# Tuning a minibinder against a GCN5-related N-acetyltransferase

The target is a GCN5-related N-acetyltransferase from Leadbetterella byssophila: MIQTYRPQWKGDFERLNRAWIEKLFVMEPQDYQLFNDPENEVIQGDGMIFFILEEGSPVATAGVKPYGEHGFELVKMAVDEKARGKGYARQLCMHAIDFAKQKGKEFIVLYTHSSLTPALALYKSLGFENVEVENGKYARADVKMQLNIWKVTKNP

The starting design is a 90-residue minibinder: MLTPEEIELRKAIADYSEAAKDFERANSGKKPKANWKQGKKRKKLWIEWFEKNEKKHGKQAEKVKNPEVKKELEEAAADAKRLREKLEKE

A model of the two together, with the target as the first chain:
Amino acid sequence: MIQTYRPQWKGDFERLNRAWIEKLFVMEPQDYQLFNDPENEVIQGDGMIFFILEEGSPVATAGVKPYGEHGFELVKMAVDEKARGKGYARQLCMHAIDFAKQKGKEFIVLYTHSSLTPALALYKSLGFENVEVENGKYARADVKMQLNIWKVTKNP
Amino acid sequence: MLTPEEIELRKAIADYSEAAKDFERANSGKKPKANWKQGKKRKKLWIEWFEKNEKKHGKQAEKVKNPEVKKELEEAAADAKRLREKLEKE
């Protein structure tokens, strides 16, 4: 069951994300800013942080934060190493997409790194497409992807 | 006795100090991470962050009346300046 942010899970949000950031990269100023104040950095407005728990403990997380007037940015996706292979990253992404639909958002963007092959494959499978990366977000981020939520379609 | 504003200032100082300490630990080993290639951009972002904190804490120190909190703000500003200048030299 996916649950929404509670202050008691602020530390778990940071812990789960620090694990991959410090293993593969280094912490950057924006990481500290966000982890020290997730209520204002992610949730303020209409954003949210989601968790999946096992035995009462958070084992996976992702956030959505406002991006302009009409979008969300998917941020800080992490799955505990012991909880991998259970589809949790996909569940969190799908939940974030549904949440964005409920909030009337037109798109979701994300920033990631070209070396994170499983994450890239997941995002592509959900319909995210590469778009141009602007300068100044994170030094580690060399890929930006976007999913357009509102389509006027007449399927074949 | 600390005012609510002074309590918040101490929390902000503590947050800065933890990040700065983590930064120094992560960068004191002088070995790059295998998947990390963007040192120039990373360096620029840290210089900007330390500059922002140097200015913020210095300005707060000018306004605060409590001498212990003032000294802590001055020390945080000086630490941010030191780390900014170290990075600018590298």
């Amino acid at each position: 069951m996916i649950q929404t942010y509670r202050p008691q899970w602020k530390g778990d949000f940071e812990r789960l994300n620090r694990a991959w950031i410090e293993k593969l990269f280094v912490m950057e100023p924006q990481d500290y800013q966000l982890f020290n104040d997730p209520e204002n950095e992610v949730i303020q407005g209409d954003g949210m942080i989601f968790f999946i728990l096992e035995e009462g403990s958070p084992v996976a997380t992702a956030g959505v934060k406002p991006y302009g007037e009409h979008g969300f940015e998917l941020v800080k996706m992490a799955v505990d190493e012991k909880a991998r292979g259970k589809g949790y990253a996909r569940q969190l992404c799908m939940h974030a997409i549904d949440f964005a639909k409920q909030k009337g958002k037109e798109f979701i963007v994300l920033y990631t790194h070209s070396s994170l092959t499983p994450a890239l494959a997941l995002y592509k499978s959900l319909g995210f497409e590469n778009v141009e990366v602007e300068n100044g977000k994170y030094a580690r981020a060399d890929v930006k992807m976007q999913l357009n939520i509102w389509k006027v379609t007449k399927n074949p | 006795m600390l005012t609510p504003e002074e309590i918040e200032l101490r929390k902000a100082i503590a947050d800065y100090s933890e990040a700065a300490k983590d930064f120094e630990r992560a960068n004191s080993g002088k070995k790059p991470k295998a998947n990390w290639k963007q040192g120039k951009k990373r360096k620029k972002l840290w210089i900007e962050w330390f500059e922002k904190n140097e200015k913020k804490h210095g300005k707060q120190a000018e306004k605060v009346k409590n001498p212990e909190v003032k000294k802590e703000l001055e020390e945080a500003a000086a630490d941010a300046k030191r780390l900014r200048e170290k990075l600018e030299k590298e």

The site has two main parts. One runs along the target's helical residues Glu14, Arg18 and Glu22, through a loop carrying Phe25, Val26 and Glu28, to Pro29, Tyr32 and Asn36. The other is the target loop from Asn135 to Arg140, which offers backbone groups for hydrogen bonding.

On binder helix 1, Asp15 meets target Asn36, Ala19 and Asp22 lie against target Tyr32, and Asp22 forms a salt bridge with target Arg18. The binder's loop and helix 2 cover the rest. All structures here are computed, and every effect on binding is estimated from those models rather than measured.

Each step mutates the reference, meaning the best binder so far.

## Step 1: Positions 19, 22, 33 and 38

Ala19 to Leu, Asp22 to Asn, Lys33 to Leu and Gln38 to Phe have a strongly negative predicted effect. The variant cannot be placed reliably, so its contacts are unknown. Neutral Asn cannot keep the salt bridge to target Arg18, nor can a Phe side chain replace Gln38's hydrogen bond to the backbone of target Ala139. Either loss could contribute.

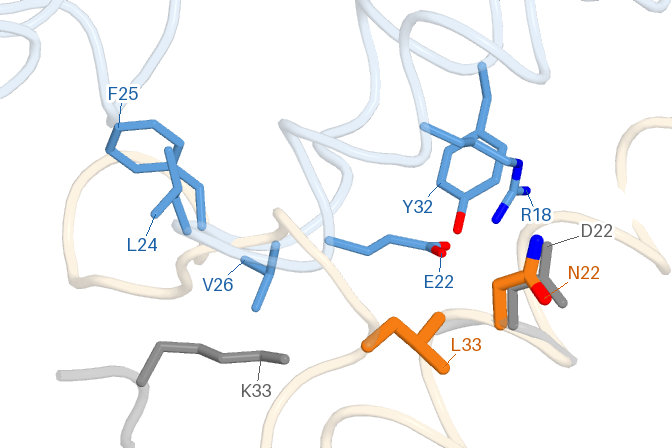
Lys33 to Leu and Asp22 to Asn are overlaid on the reference pose, with old side chains gray, new ones orange, and target residues including Arg18, Phe25 and Tyr32 blue. Each close-up shows one of several predicted models, with close polar atoms joined by dashes; the discussion ignores those that don't recur across predictions.

## Step 2: Positions 33, 41, 42 and 49

With Lys33 to Ile, Lys41 to His, Arg42 to Tyr and Trp49 to Ile, the predicted effect is strongly negative. The original lysines hydrogen-bond to the target backbone at Glu22 and Tyr138, and Trp49 covers target Pro29. No dependable complex emerges to show which change matters.

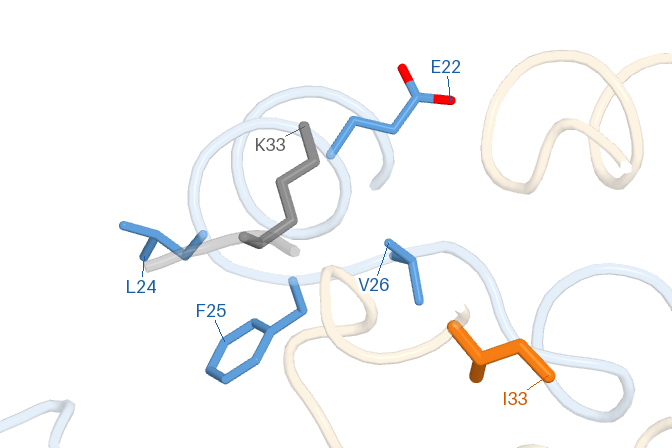
Lys33 to Ile is overlaid on the reference pose near target Glu22, Phe25 and Val26.

## Step 3: Position 45

Leu45 to Met alone has a negative predicted effect. Met keeps Leu's contacts with target Tyr138 and Ala139 and adds Pro29 and Lys137, but binder Lys33 lets go of target Glu22 and Phe25. The longer, more flexible chain touches more of the target, yet may seat the helix less well.

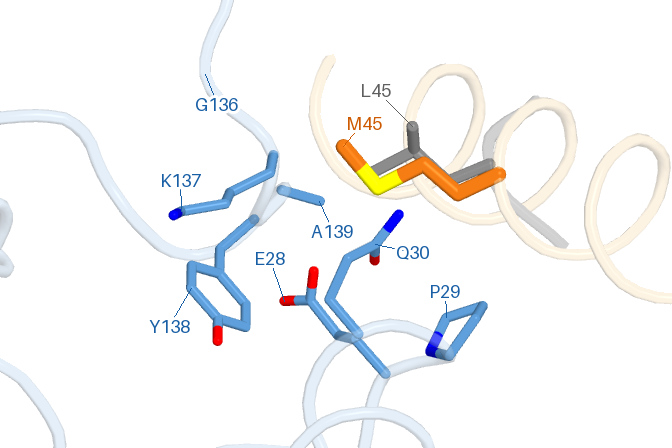
Leu45 to Met is shown with target Pro29, Lys137, Tyr138 and Ala139.

## Step 4: Positions 15, 37, 41 and 46

For Asp15 to Arg, Lys37 to Pro, Lys41 to Ala and Trp46 to Phe, the predicted effect is sharply negative. The binder's placement becomes uncertain. Plausibly, Ala gives up Lys41's hydrogen bond, and Phe covers less of target Glu28, Pro29 and Tyr32 than Trp does. The starting design remains the reference.

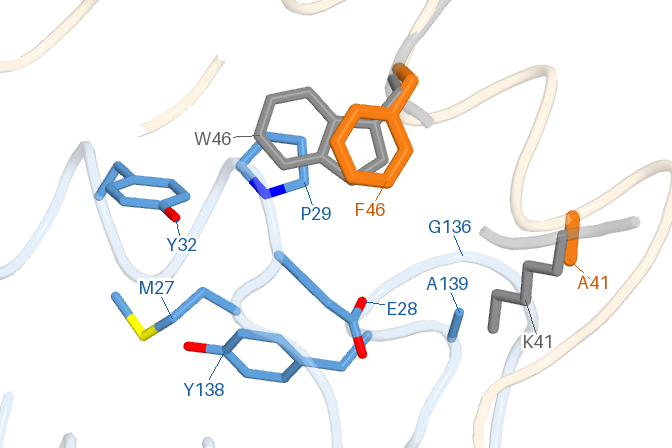
Trp46 to Phe and Lys41 to Ala appear with target Pro29, Tyr32, Tyr138 and Ala139.

## Step 5: Positions 27, 33, 42 and 79

Asn27 to Gln, Lys33 to Phe, Arg42 to Tyr and Asp79 to Glu have a positive predicted effect, and all are carried forward.

Phe33 trades Lys's contacts at target Glu22 and Phe25 for packing against Val26, Ala139 and Arg140. Tyr42 keeps target Val26 and adds Glu28. Binder Lys41 gains a hydrogen bond to the backbone of target Gly136, and binder Leu45 reaches target Pro29. Since Gln27 and Glu79 make no lasting contact, the new rings are the likelier cause, though neither is tested alone.

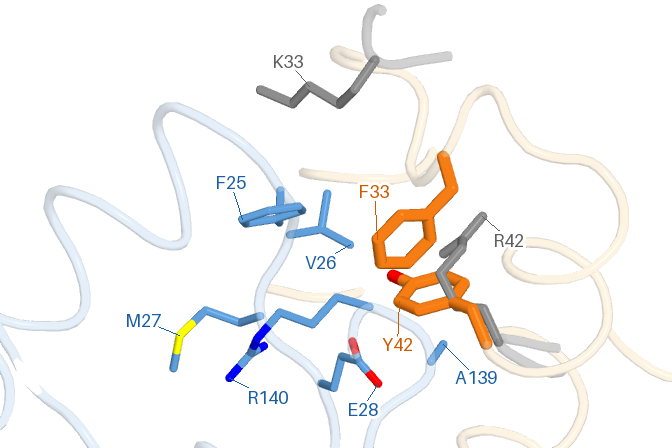
Lys33 to Phe and Arg42 to Tyr are shown near target Val26, Glu28, Ala139 and Arg140, with the old binder superposed on the new pose.

## Step 6: Position 36

The predicted effect of Trp36 to Pro is positive, so Pro joins the reference. Trp36 touches target Ala139 and Arg140 in the starting design, but no longer does after step 5, and Pro also stays clear. Contacts therefore don't explain the gain. Proline may favor the local backbone shape at the beginning of helix 2.

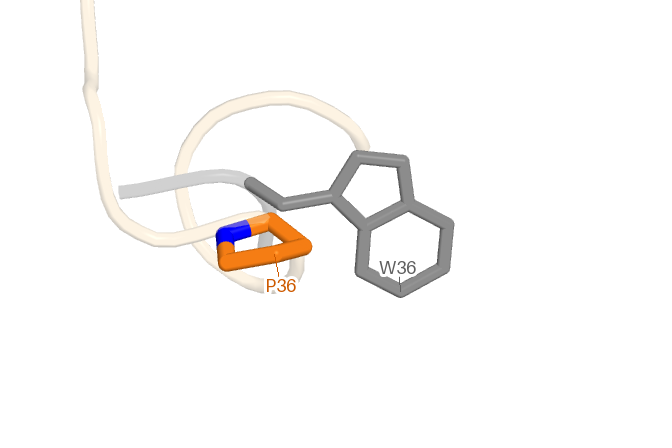
Trp36 to Pro is shown with no target residue near enough to draw.

## Step 7: Positions 33, 36, 42 and 49

Phe33 to Lys, Pro36 to Trp, Tyr42 to Arg and Trp49 to Phe give a strongly negative predicted effect. Residue 33 disengages, Arg42 keeps target Val26 but not Glu28, and binder Gln38 and Lys41 lose hydrogen bonds to target Ala139 and Asn135. Phe49 still meets target Pro29, so suspicion falls mainly on the three reversions.

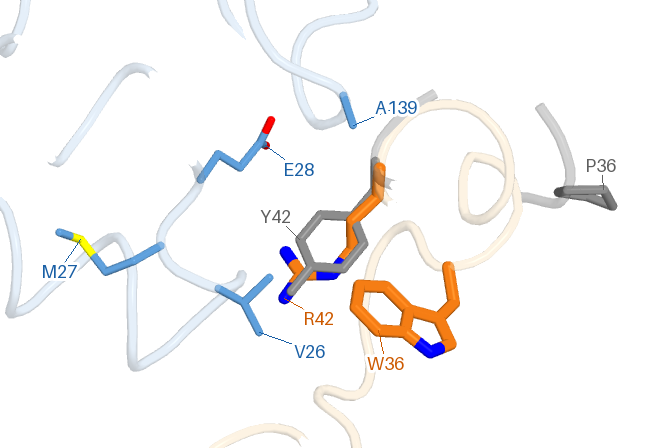
Tyr42 to Arg and Pro36 to Trp appear with target Val26, Glu28 and Ala139.

## Step 8: Positions 18, 22, 33 and 38

Combining Glu18 to Leu, Asp22 to Leu, Phe33 to Met and Gln38 to Gly has a large negative predicted effect, with no trustworthy docking. Leu18 would relieve a like-charge approach to target Glu14. However, Leu22 cannot supply Asp's salt bridge to target Arg18 or its hydrogen bond to Tyr32, and Gly38 may loosen helix 2.

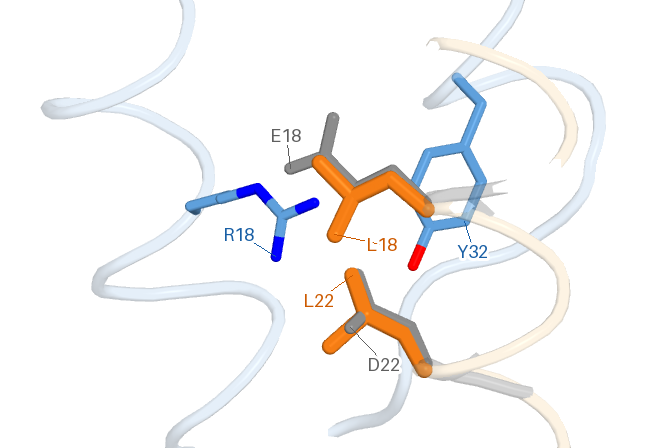
Asp22 to Leu and Glu18 to Leu are overlaid on the reference pose beside target Arg18 and Tyr32.

## Step 9: Positions 15, 32, 33 and 41

With Asp15 to Thr, Pro32 to Ala, Phe33 to Tyr and Lys41 to Arg, the predicted effect is negative. Thr15 gains a hydrogen bond to target Asn36, but Tyr33 finds no stable partner. Arg41 keeps the bond to target Gly136 while losing those to Asn135 and Tyr138. The losses apparently outweigh the gains.

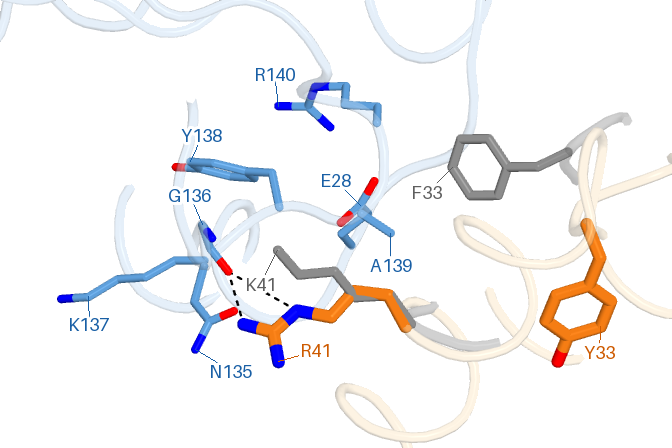
Lys41 to Arg and Phe33 to Tyr are shown with target Glu28 and Asn135 through Arg140.

## Step 10: Positions 19, 44, 45 and 46

Ala19 to Lys, Lys44 to Phe, Leu45 to Phe and Trp46 to Tyr produce a strongly negative predicted effect and leave the binding mode unresolved. In the reference, Ala19, Leu45 and Trp46 together cover target Pro29 and Tyr32. Reshaping them all at once may spoil that fit.

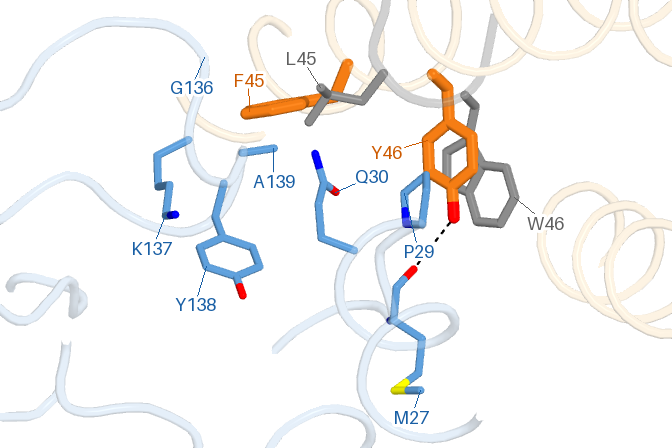
Trp46 to Tyr and Leu45 to Phe appear with target Met27, Pro29, Tyr138 and Ala139.

## Step 11: Positions 34, 41, 49 and 81

For Ala34 to Leu, Lys41 to His, Trp49 to Phe and Lys81 to Arg, the predicted effect is positive, making this the new reference.

Leu34 reaches target Ala139, which Ala does not. His41 rests against target Asn135, Gly136 and Ala139, retaining only the Gly136 hydrogen bond. Phe49 preserves the contact with target Pro29, and Arg81 stays off the interface. In the binder loop, Lys31 now meets target Val26, while Phe33 leaves target Ala139, gains Phe25 and bonds through its own backbone to His113.

A better-seated loop is a reasonable explanation. His41 and Phe49 also occur in the unfavorable sets of steps 2 and 7, so a poor combination does not condemn each member.

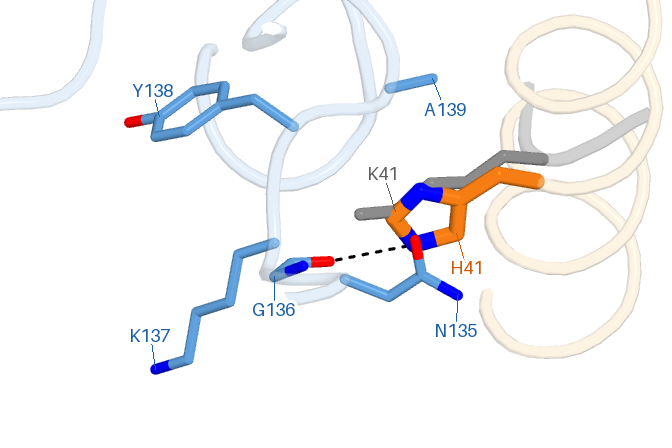
Lys41 to His is shown beside target Asn135 through Ala139.

## Step 12: Positions 19, 33, 34 and 49

Ala19 to Val, Phe33 to Trp, Leu34 to Phe and Phe49 to Leu have a sharply negative predicted effect. Val19 and Leu49 keep their partners, target Tyr32 and Pro29. Trp33 and Phe34 both disengage, and binder Lys31 loses target Val26, suggesting that the bulkier loop no longer fits.

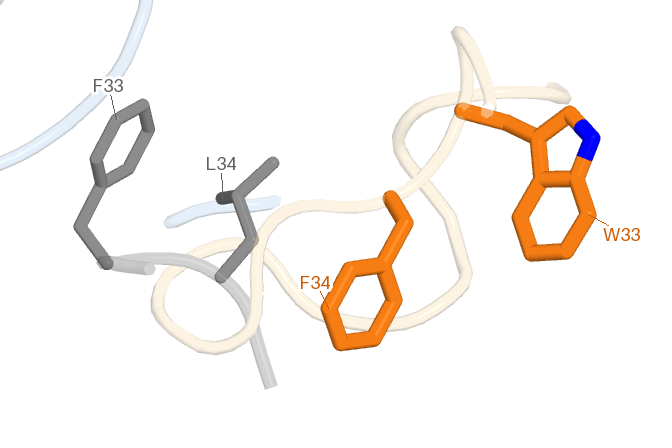
Phe33 to Trp and Leu34 to Phe are shown with the old binder superposed on the new pose and no target residue in drawing range.

## Step 13: Position 19

On its own, Ala19 to Trp gives a negative predicted effect. Trp keeps target Tyr32 and extends to Asn36, but binder Asp15 loses that same asparagine, and binder Glu18 loses its salt bridge with target Arg18. The large ring probably crowds this face of helix 1.

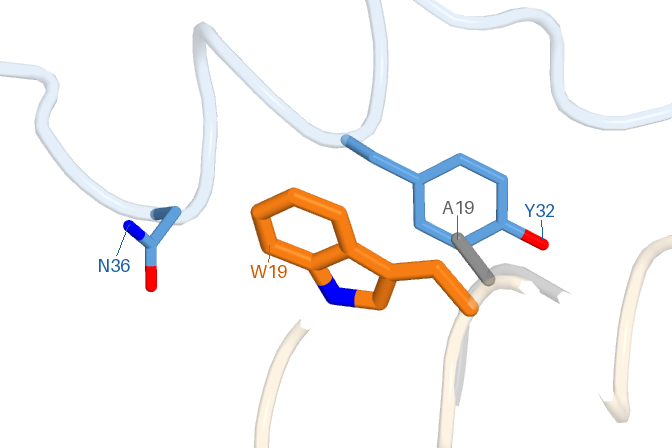
Ala19 to Trp appears with target Tyr32 and Asn36.

## Step 14: Position 33

The predicted effect of Phe33 to Tyr is roughly neutral, and the reference keeps Phe. Tyr preserves the contact with target Phe25 and the main-chain bond to His113. It also touches target Arg140 and hydrogen-bonds to the Val26 backbone, while packing on Val26 and His113 is lost and binder Tyr42 leaves target Ala139. These changes seem to cancel. Tyr33 is disengaged in step 9, so its fit appears to depend on the surrounding sequence.

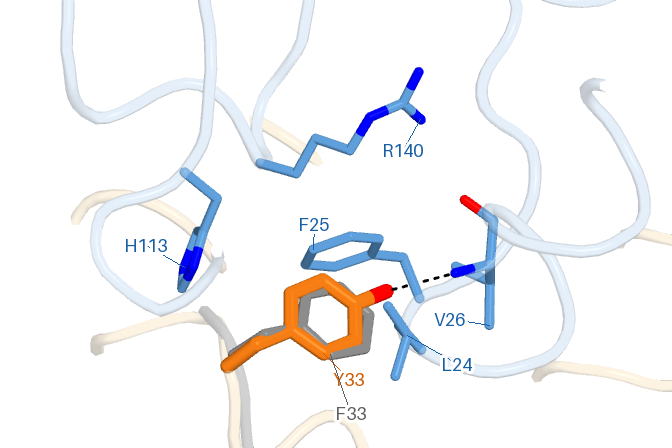
Phe33 to Tyr is shown among target Phe25, Val26, His113 and Arg140.

## Step 15: Positions 18, 19, 33 and 45

Glu18 to Arg, Ala19 to Val, Phe33 to Ser and Leu45 to Met bring a large negative predicted effect. Arg18 pairs with target Glu14 but approaches the target's own Arg18, exchanging one repulsion for another. Ser33 loses the ring's contacts, and binder Leu34 leaves target Ala139. Met45, already unfavorable in step 3, may add to the cost.

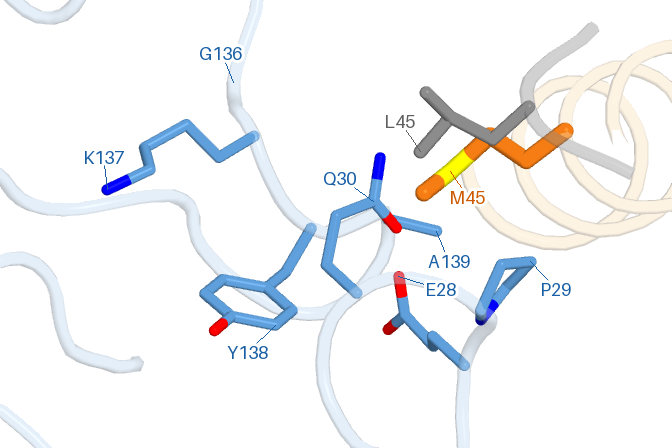
Leu45 to Met appears with target Glu28, Pro29, Tyr138 and Ala139.

## Step 16: Positions 15, 34, 38 and 45

With Asp15 to Leu, Leu34 to Asp, Gln38 to Arg and Leu45 to Tyr, the predicted effect is strongly negative. The binder shifts, with Leu15 packing more widely and Arg38 swapping backbone hydrogen bonds for a salt bridge to target Glu28. Meanwhile, Tyr45 loses target Tyr138 and Ala139, Asp34 detaches, and Phe33 loses target Phe25 and its bond to His113. The new contacts seem a poor exchange for the grip on the target loops.

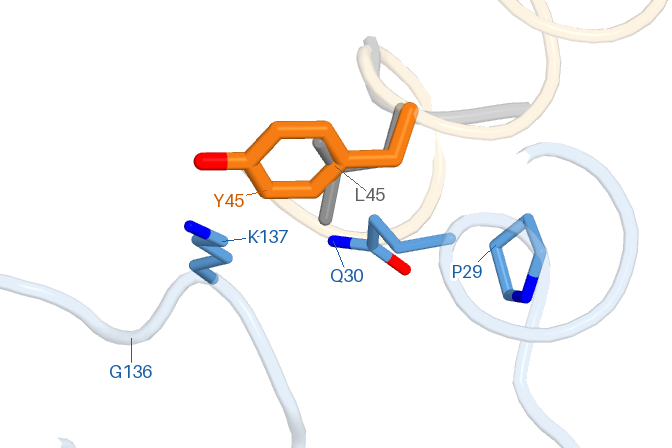
Leu45 to Tyr is shown near target Pro29, Gln30, Gly136 and Lys137, with the old binder superposed on the new pose.

## Step 17: Positions 15, 19, 33 and 42

Asp15 to Glu, Ala19 to Gly, Phe33 to Pro and Tyr42 to Trp have a strongly negative predicted effect. Gly19 only grazes target Tyr32, Pro33 makes no lasting contact, and Trp42 misses target Val26. Binder Leu34 and Gln38 also lose their interactions with target Ala139, so the damage is probably spread across the interface.

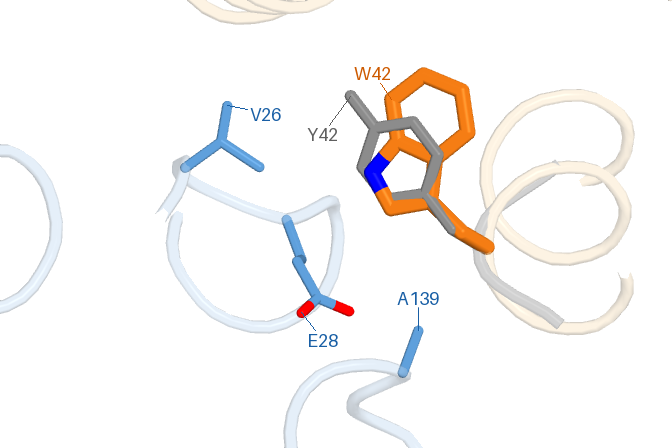
Tyr42 to Trp appears with target Val26, Glu28 and Ala139.

## What the predictions favor

The best design overall is the reference from step 11: MLTPEEIELRKAIADYSEAAKDFERAQSGKKPFLNPKQGKHYKKLWIEFFEKNEKKHGKQAEKVKNPEVKKELEEAAAEARRLREKLEKE

It carries Gln27, Phe33, Leu34, Pro36, His41, Tyr42, Phe49, Glu79 and Arg81. Relative to the start, the predicted effect is strongly positive, and the interface is modelled with confidence.

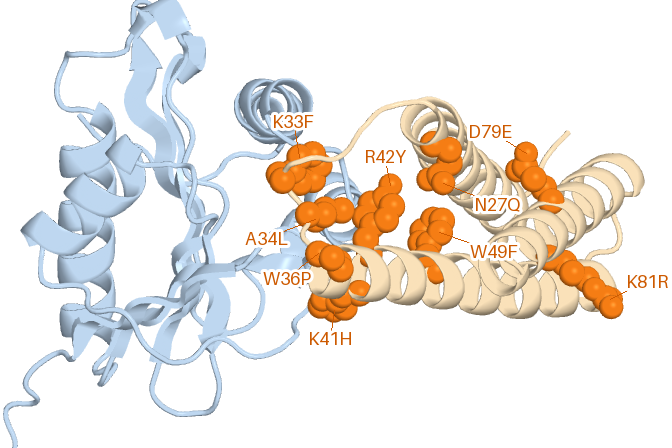
The final complex shows the target in pale blue and the binder in pale orange, with side chains that differ from the start as orange spheres.

Most mutations come in groups, so many individual preferences are inferred. On binder helix 1, the predictions favor a small Ala19 against target Tyr32 and an acidic Asp22 that engages both target Arg18 and Tyr32.

In the binder loop, they favor Phe or Tyr at 33, next to target Phe25, Val26 and His113, and a hydrophobic Leu34 on target Ala139. Pro36 helps without steadily touching the target.

On helix 2, Gln38 and His41 supply hydrogen bonds to the target backbone at Gly136, Ala139 and Arg140. Tyr42 lays a ring across target Val26, Glu28 and Ala139, while Leu45, Trp46 and Phe49 form a hydrophobic cluster around target Pro29.

The clearest things to avoid are Trp at 19 and Met at 45, each unfavorable alone despite reaching additional target residues. The predictions also disfavor combinations that remove Asp22 or Gln38, or replace Phe33 with Trp or a nonaromatic residue. They favor side chains that fit while keeping helix 1, the loop and helix 2 seated together.